# Refining a minibinder against a bacterial ArsR-type protein

The target, a bacterial HTH arsR-type domain-containing protein: MDALAIFKALSNPTRLQIMEWLKYPSRFFDENSYTQQGLGFGVGICVGDIQRRSGLAQSVISAYLQAMKEAGLLESERIGKGTYYRRNEAVIDEFRKFISDDL

The starting minibinder, 78 residues long: SRAFYAAMSAREQRRFLIALGRILLQLLDALEENKERQRRRGSTAAARREARELQEEIAALLAKIQALVEVMEERQRQ

The predicted pose of the binder on its target:
Amino acid sequence: MDALAIFKALSNPTRLQIMEWLKYPSRFFDENSYTQQGLGFGVGICVGDIQRRSGLAQSVISAYLQAMKEAGLLESERIGKGTYYRRNEAVIDEFRKFISDDL
Amino acid sequence: SRAFYAAMSAREQRRFLIALGRILLQLLDALEENKERQRRRGSTAAARREARELQEEIAALLAKIQALVEVMEERQRQ
Repeated sequence: MDALAIFKALSNPTRLQIMEWLKYPSRFFDENSYTQQGLGFGVGICVGDIQRRSGLAQSVISAYLQAMKEAGLLESERIGKGTYYRRNEAVIDEFRKFISDDL
Repeated sequence: SRAFYAAMSAREQRRFLIALGRILLQLLDALEENKERQRRRGSTAAARREARELQEEIAALLAKIQALVEVMEERQRQ
């Protein structure tokens, strides 16, 4: 767990919104399109759906998601032609404990 | 400010960053709770005002975290 990289990745309002969307995907995304493909939200949310909800350019969203993955906050999986992102809950939990513990 | 952060020792920078992180988590938890109350009990003008104030506080805090991280990264390169 690289705490400085995590702080850097989280210090942007849009990247924080992405963390929220991926925490509660049924609130923000249509699961029916995923189940029609034989998938569920457990695999993650595809880059296109994240981009559409953000309203930002695909290149911006792709760079944000890659930075969050490199920090360890997200995991990705390629399924067919799509790339899907999900939260890395183990890293997120470790980070929350790290900043909550006193030294 | 950048000058304020740069004047801190490396240990002080780390401790301050952790303190900002704690505040950030508290604000995010409060915003999530506010949004959940609005989902279950309806959106009132007071609840929407509270959410906007929390979002403004979070935005200001993120700017501080970003600035401190940039100073800390610059120190690592030296």

The binder met the target with two helices. Helix 2, from Leu17 to Arg39, ran from a hydrophobic patch around target Phe7, Phe98 and Ile99 to a polar edge formed by target Glu20, Lys23, Tyr24 and Arg27. Helix 3, from Leu62 to Glu73, lay along the target between Leu4 and Leu16.

All structures and shifts in binding described here were computed, and none was checked by experiment. Each design was compared with the parent sequence, the best one found up to that point. Residues belong to the binder unless assigned to the target.

## The hydrophobic patch and its borders

The first design, Leu25Phe/Leu28Val, changed the middle of helix 2, where Leu25 had rested on target Arg96 and Ile99, and Leu28 on target Leu16. The pair amounted to a predicted upgrade to binding and was carried forward. Phe25 kept the old contacts and also reached target Leu10 and Phe95, while Val28 only grazed target Leu16. The larger ring probably filled the patch better, although neither change was tested alone.

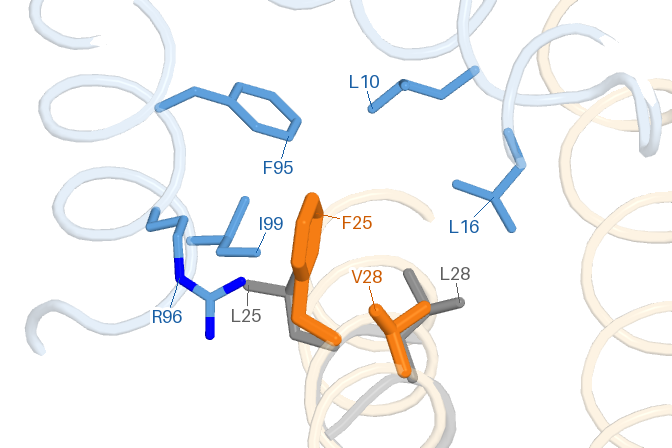
Leu25Phe/Leu28Val beside target Leu10, Leu16, Phe95, Arg96 and Ile99, with old side chains gray, new ones orange and target residues blue. In every panel, a dashed line is a polar contact in that particular model; some don't hold up in repeat predictions, and the text doesn't count them.

Ile18Phe/Ile65Thr replaced an isoleucine on each helix. Ile18 had touched target Phe98 and Ile99, and Ile65 target Phe7 and Ser11. The changes greatly weakened predicted binding and were dropped. Phe18 added target Ala3 and Phe7, but Thr65 lost target Phe7, and Phe25 lost target Leu10. The new ring may have disturbed neighboring packing, or threonine may have offered too little nonpolar surface.

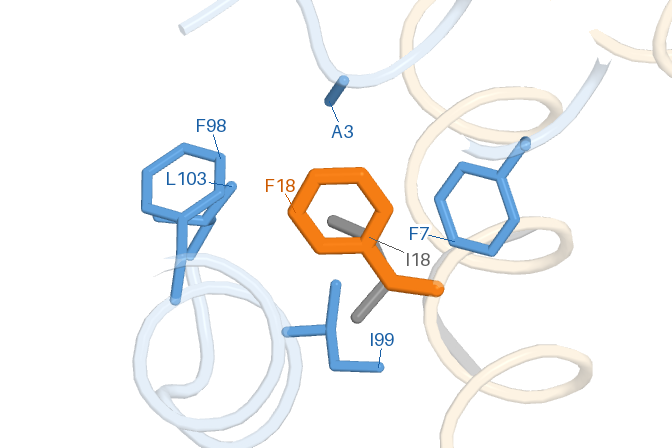
Ile18Phe with target Ala3, Phe7, Phe98 and Ile99.

Leu17Ile/Glu32Trp/Glu73Gln altered Leu17, which lay against target Phe7, and two glutamates. Glu32 had formed a salt bridge with target Lys23 and a hydrogen bond with target Tyr24, while Glu73 paired with target Lys8. This binder was expected to bind far less avidly than the parent sequence. Ile17 retained its contact, Trp32 spread over target Met19, Glu20, Lys23 and Tyr24, and Gln73 shifted to target Leu4. The added packing apparently could not replace the charge pairs.

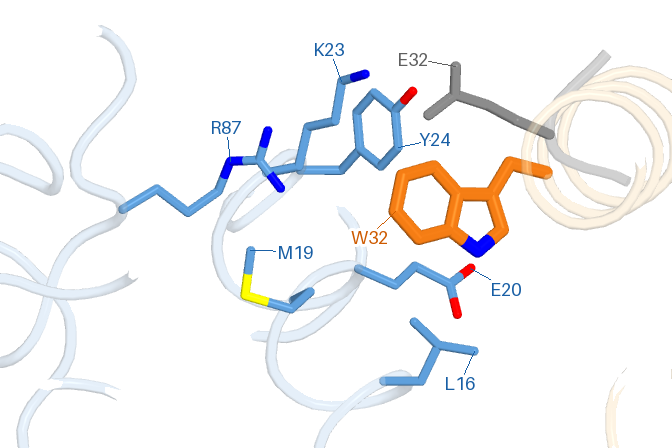
Glu32Trp with target Met19, Glu20, Lys23 and Tyr24.

## The target's loops

Ile18Lys/Ala59Leu/Gln66Ala revisited the isoleucine on target Phe98 and Ile99. On helix 3, Ala59 had lacked a steady partner and Gln66 had just brushed target Ser11. When these changes were introduced, modelled binding improved, and the design became the parent sequence. Lys18 preserved the packing and hydrogen-bonded to the backbone of target Phe98 and Asp101, as suits a long aliphatic chain with an amino tip. Leu59 reached target Pro13, and Ala66 remained marginal. Either new interaction could have contributed.

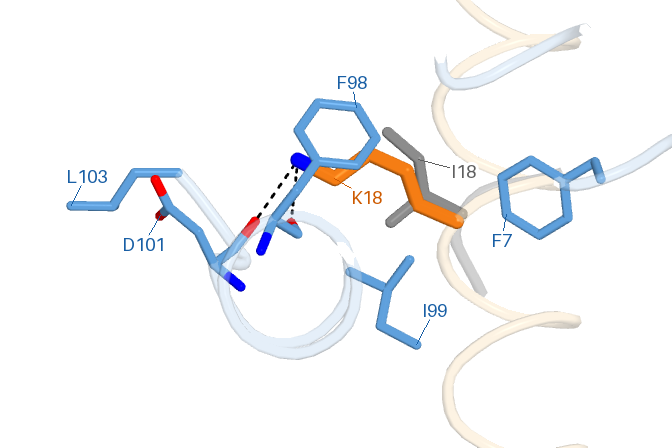
Ile18Lys with target Phe98, Ile99 and Asp101.

Glu57Gln/Leu62Gln lay wholly on helix 3. Glu57 had made no lasting contact, whereas Leu62 sat against target Ser11, Pro13 and Leu16. The calculation suggested better binding, and both changes were kept. Gln62 still touched target Ser11 and now hydrogen-bonded to the backbone of target Leu10 and Asn12. An amide plausibly suited this exposed backbone, although Gln57, still without a partner, might have helped by removing a negative charge.

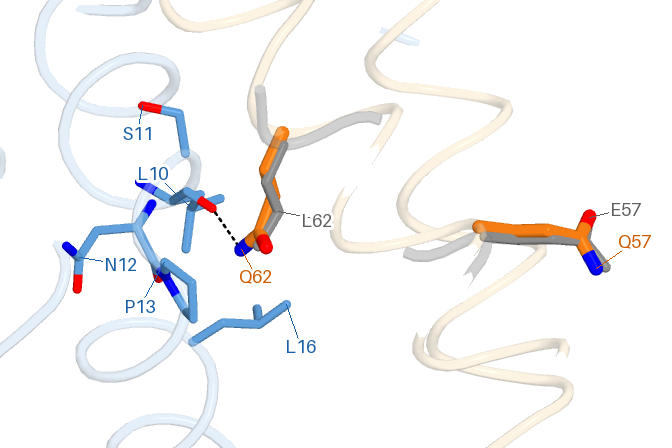
Glu57Gln/Leu62Gln with target Leu10, Ser11, Asn12 and Pro13.

## The center of the interface

Phe25Ser/Ile58His removed the ring lying on target Leu10, Phe95, Arg96 and Ile99, along with a helix 3 isoleucine that skimmed target Leu16. In the prediction, the mutant looked like a long step backward. No reliable bound arrangement emerged, so its contacts could not be read. Putting a small polar residue against the hydrophobic patch was the likeliest cause.

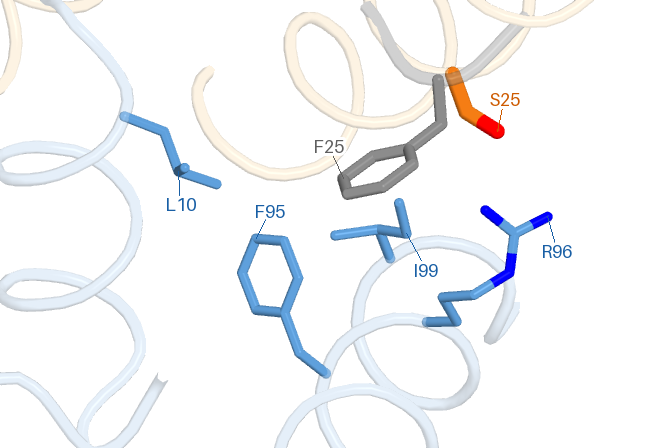
Phe25Ser with target Leu10, Phe95, Arg96 and Ile99.

Gly21Ala/Leu24Phe enlarged two helix 2 residues. Gly21 had scarcely met target Phe7 and Ile99, and Leu24 had only grazed target Leu10 and Leu16. The result was a large downgrade to predicted binding. Ala21 now pressed on target Phe7 and Ile99, and Phe24 on target Leu16, but Lys18 lost target Ile99 and Arg22 lost its salt bridge to target Asp102. Extra bulk may have changed how the helix was seated.

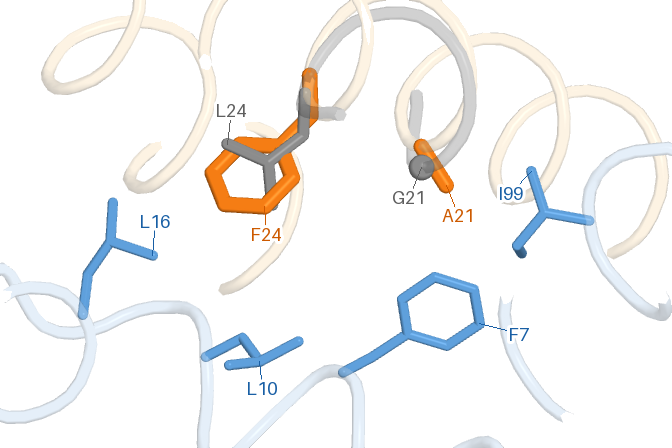
Gly21Ala/Leu24Phe with target Phe7, Leu10, Leu16 and Ile99.

Arg22Thr/Gln62Met replaced the backbone-binding glutamine and an arginine that touched target Ile99 and Ser100 and paired with target Asp102. The changes sharply weakened computed binding. Thr22 retained only the arginine's hydrogen bond to the backbone of target Ile99. Met62 covered target Ser11, Asn12, Pro13 and Leu16 without hydrogen bonding. Losing polar interactions on both helices probably outweighed that packing.

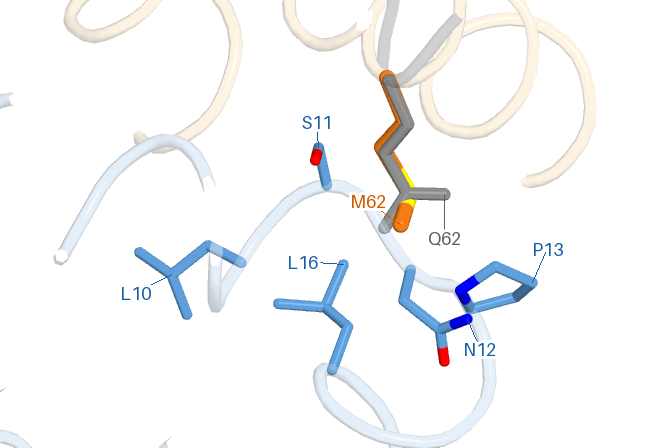
Gln62Met with target Ser11, Asn12, Pro13 and Leu16.

Arg22Phe/Gln76His changed the same arginine, together with a glutamine at the end of helix 3 that lightly touched target Leu4. This binder was expected to bind about as avidly as the parent sequence, which was retained. Phe22 lay on target Ser100 and Leu103, and His76 stayed peripheral. The salt bridge to target Asp102 therefore seemed dispensable, perhaps because the ring supplied packing in its place.

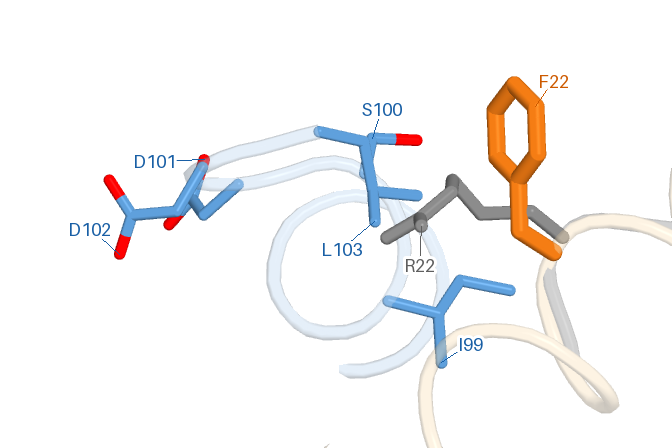
Arg22Phe with target Ser100, Asp102 and Leu103.

Phe25Asp/Asp29Asn/Gln62Asn altered the ring in the hydrophobic patch, the aspartate paired with target Arg96, and the amide bonded to target Leu10 and Asn12. With these changes in place, predicted binding fell steeply, and the binder could not be positioned with confidence. Burying a carboxylate among nonpolar residues is costly, which made Asp25 the leading suspect, though the other changes may have shared the blame.

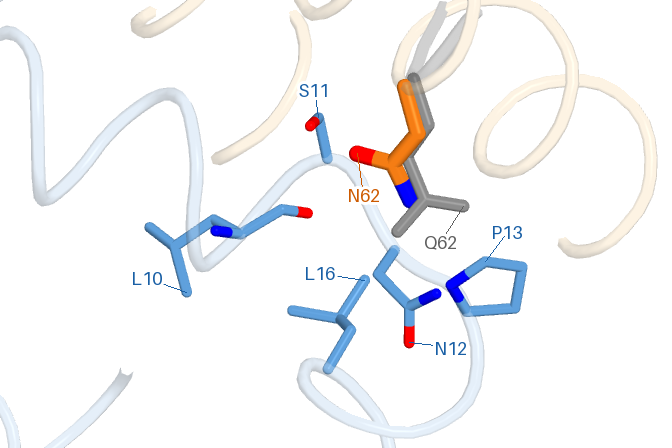
Gln62Asn, laid onto the parent sequence's pose, with target Leu10, Ser11 and Asn12.

Gly21Val/Ala66Ser changed two small residues with only glancing contacts, Gly21 to target Phe7 and Ile99, and Ala66 to target Ser11. Modelling suggested much poorer binding. Ser66 remained marginal, while Val21 met target Phe7, Phe95 and Ile99. Elsewhere, Val28 lost target Leu16 and Gln62 lost its hydrogen bond to target Asn12. As with alanine, a side chain at position 21 seemed to interfere with the helix's close approach.

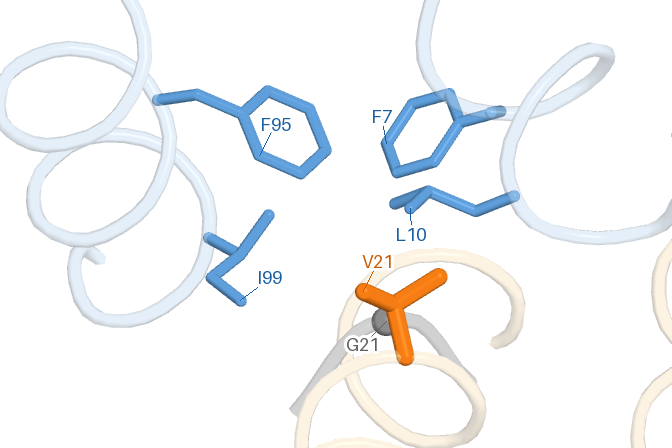
Gly21Val with target Phe7, Phe95 and Ile99.

## The polar edge and the outer surface

Lys18Ala/Glu32Leu/Lys35Asn removed three charges from helix 2. Lys18 had bonded to target Phe98 and Asp101, Glu32 to target Lys23 and Tyr24, and Lys35 to target Glu20. The modelled mutant looked like a major setback. Ala18 touched target Ile99 and Leu103, Leu32 touched target Glu20 and Tyr24, and Asn35 found no steady partner. The salt bridges of Arg22 and Asp29 also disappeared, suggesting a broad loss of polar anchoring.

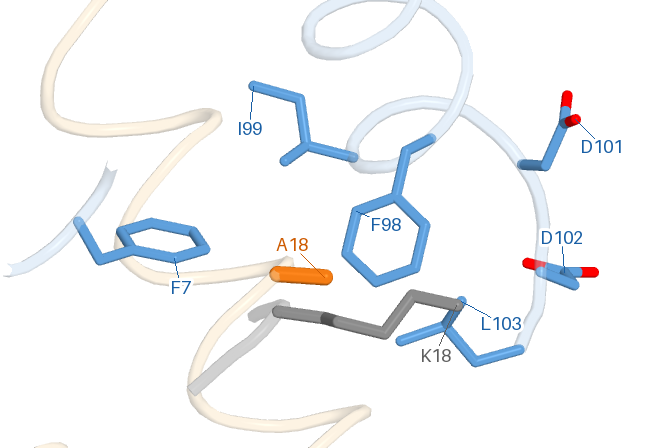
Lys18Ala with target Phe98, Ile99, Asp101 and Leu103.

Phe16Glu/Gln26Arg/Ser43Ala changed two helix 2 residues and a loop residue, none in regular contact with the target. It was roughly neutral for predicted binding and was not adopted. The new side chains did not engage the target either, which probably explained why such different chemistry was tolerated.

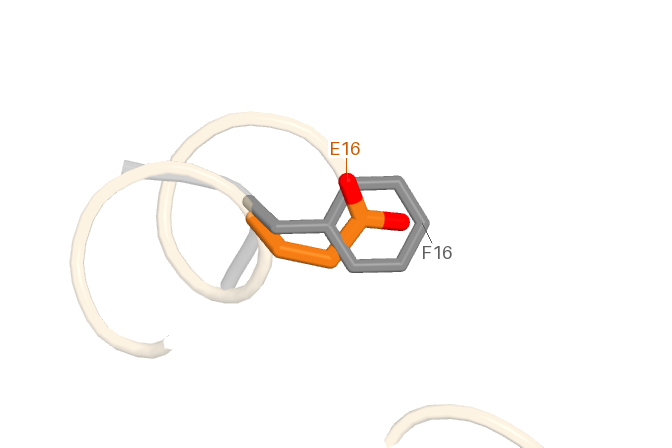
Phe16Glu, with no target residue near enough to be drawn.

Glu32Asp/Gln62Leu/Ala66Gln shortened the acid facing target Lys23 and Tyr24 and restored two starting residues near target Ser11. Together the changes had little effect on computed binding, and the parent sequence stood. Asp32 kept the glutamate's interactions, although it lay near the like charge of target Glu20. Leu62 traded backbone hydrogen bonds for packing on target Pro13 and Leu16, and Gln66 hardly engaged. Any advantage of glutamine over leucine at position 62 thus appeared to depend on context.

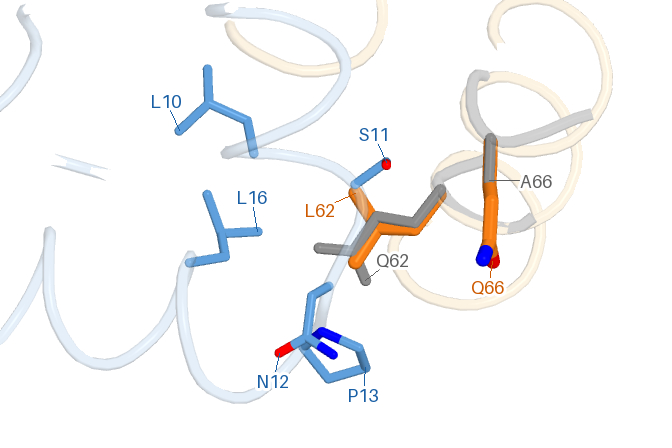
Gln62Leu/Ala66Gln with target Ser11, Pro13 and Leu16.

Lys18Phe/Gln62Glu/Glu73Ile replaced the lysine and glutamine that bonded to target backbone, plus the partner of target Lys8. The binder was predicted to bind far less avidly than the parent sequence, and it yielded no trustworthy complex to inspect. None of the new side chains would normally donate a hydrogen bond, and isoleucine cannot form a salt bridge, so several anchors may have failed together.

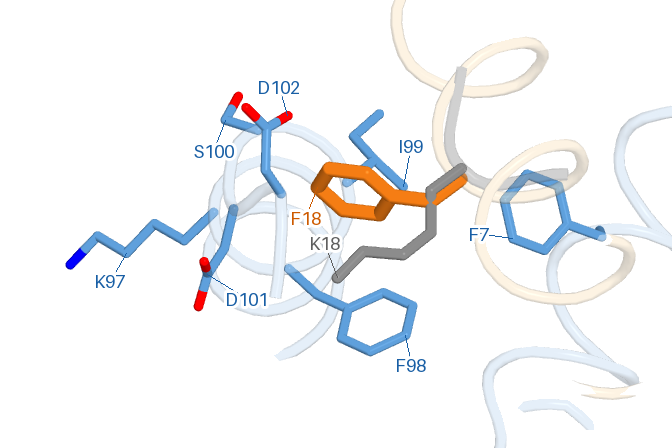
Lys18Phe, laid onto the parent sequence's pose, with target Phe98, Ile99 and Asp101.

Lys35Glu/Gln62Glu put acids in place of the lysine paired with target Glu20 and the glutamine bonded to target Leu10 and Asn12. Once they were introduced, predicted binding weakened. Glu35 faced the like charge of target Glu20, and Glu62 rested on target Ser11, Asn12, Pro13 and Leu16 without the backbone bonds. Repulsion and lost hydrogen bonding were both plausible causes.

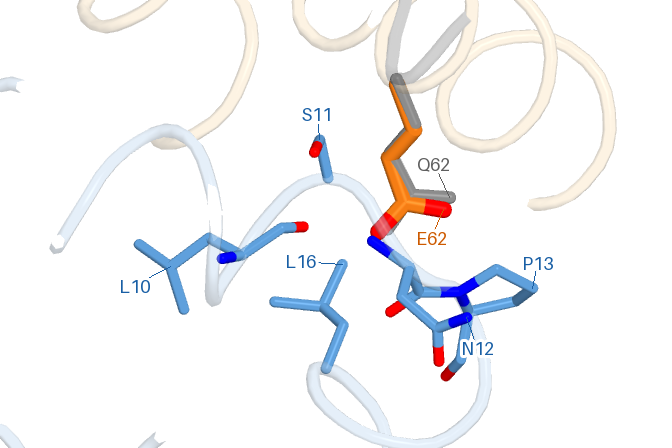
Gln62Glu with target Leu10, Ser11, Asn12 and Pro13.

## Around target Phe7

Leu17Phe/Arg39Trp placed aromatic rings at opposite ends of helix 2. Leu17 had touched target Phe7, and Arg39 had lain against target Arg27 despite their shared charge. The calculation pointed to poorer binding. Phe17 added target Ala3, Leu4, Phe95 and Phe98, Trp39 stayed on target Arg27, and Arg22 lost its salt bridge. That bridge had seemed dispensable earlier, so the contacts did not readily explain the decline.

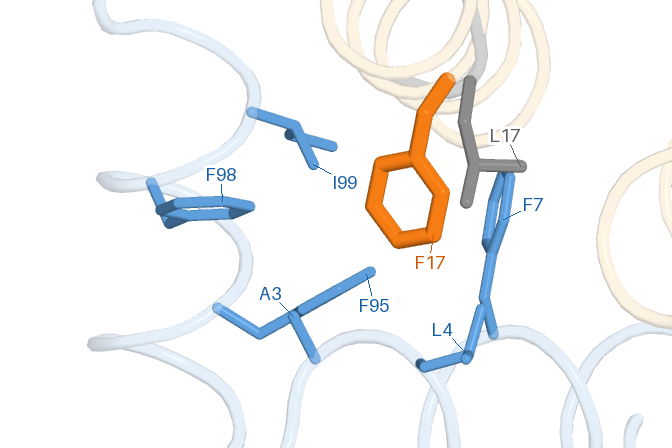
Leu17Phe with target Ala3, Leu4, Phe7, Phe95 and Phe98.

Lys18Ile/Phe25Leu/Ile65Met changed the lysine bonded to target Phe98 and Asp101, the central ring, and the isoleucine on target Phe7 and Ser11. In the prediction, the mutant looked like a wash and was not kept. Ile18 met target Phe7, Phe98 and Asp102, Leu25 held target Phe95, Arg96 and Ile99, and Met65 retained target Phe7. Keeping the patch covered with nonpolar side chains apparently sufficed in this combination.

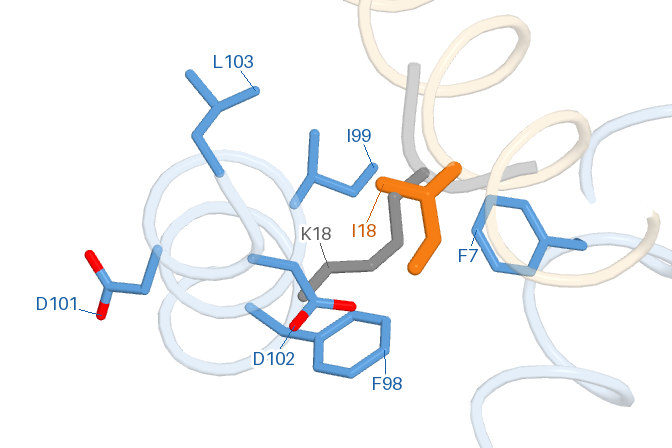
Lys18Ile with target Phe7, Phe98 and Asp102.

## The whole interface

The best design was the fifth, which had accumulated Ile18Lys/Leu25Phe/Leu28Val/Glu57Gln/Ala59Leu/Leu62Gln/Gln66Ala. It was predicted to bind far better than the starting binder, with a confidently modelled interface.

Its sequence: SRAFYAAMSAREQRRFLKALGRILFQLVDALEENKERQRRRGSTAAARREARELQEQILALQAKIAALVEVMEERQRQ

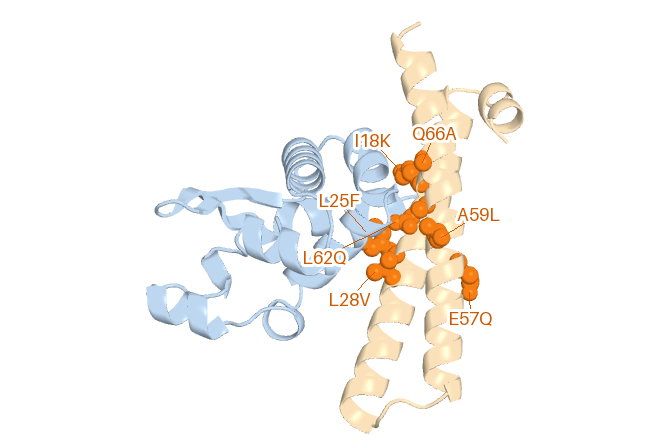
The final complex, with the target pale blue, the binder pale orange and side chains that differ from the start as orange spheres.

The predictions favored a hydrophobic center bordered by specific polar contacts, although changes always came in groups and individual roles remained inferences. Position 25 called for a large nonpolar residue, phenylalanine or, in one combination, leucine. Glycine was favored at 21, while Leu17, Ile65 and Val69 covered target Phe7 and Leu59 reached target Pro13. Lys18 and Gln62 supplied hydrogen bonds to target backbone, though isoleucine and leucine, respectively, served about as well in some settings. Around the border, the favored designs paired an acid at 32 with target Lys23, Lys35 with target Glu20, Asp29 with target Arg96, and Glu73 with target Lys8.

The predictions disfavored designs with a small polar or acidic residue at 25, added bulk at 21, phenylalanine at 17 or 18, glutamate at 62, or broken charge pairs at 32, 35 and 73. Larger side chains often touched more of the target in designs whose predicted binding fell, so preserving the close fit and complementary charges was a better guide than adding contacts.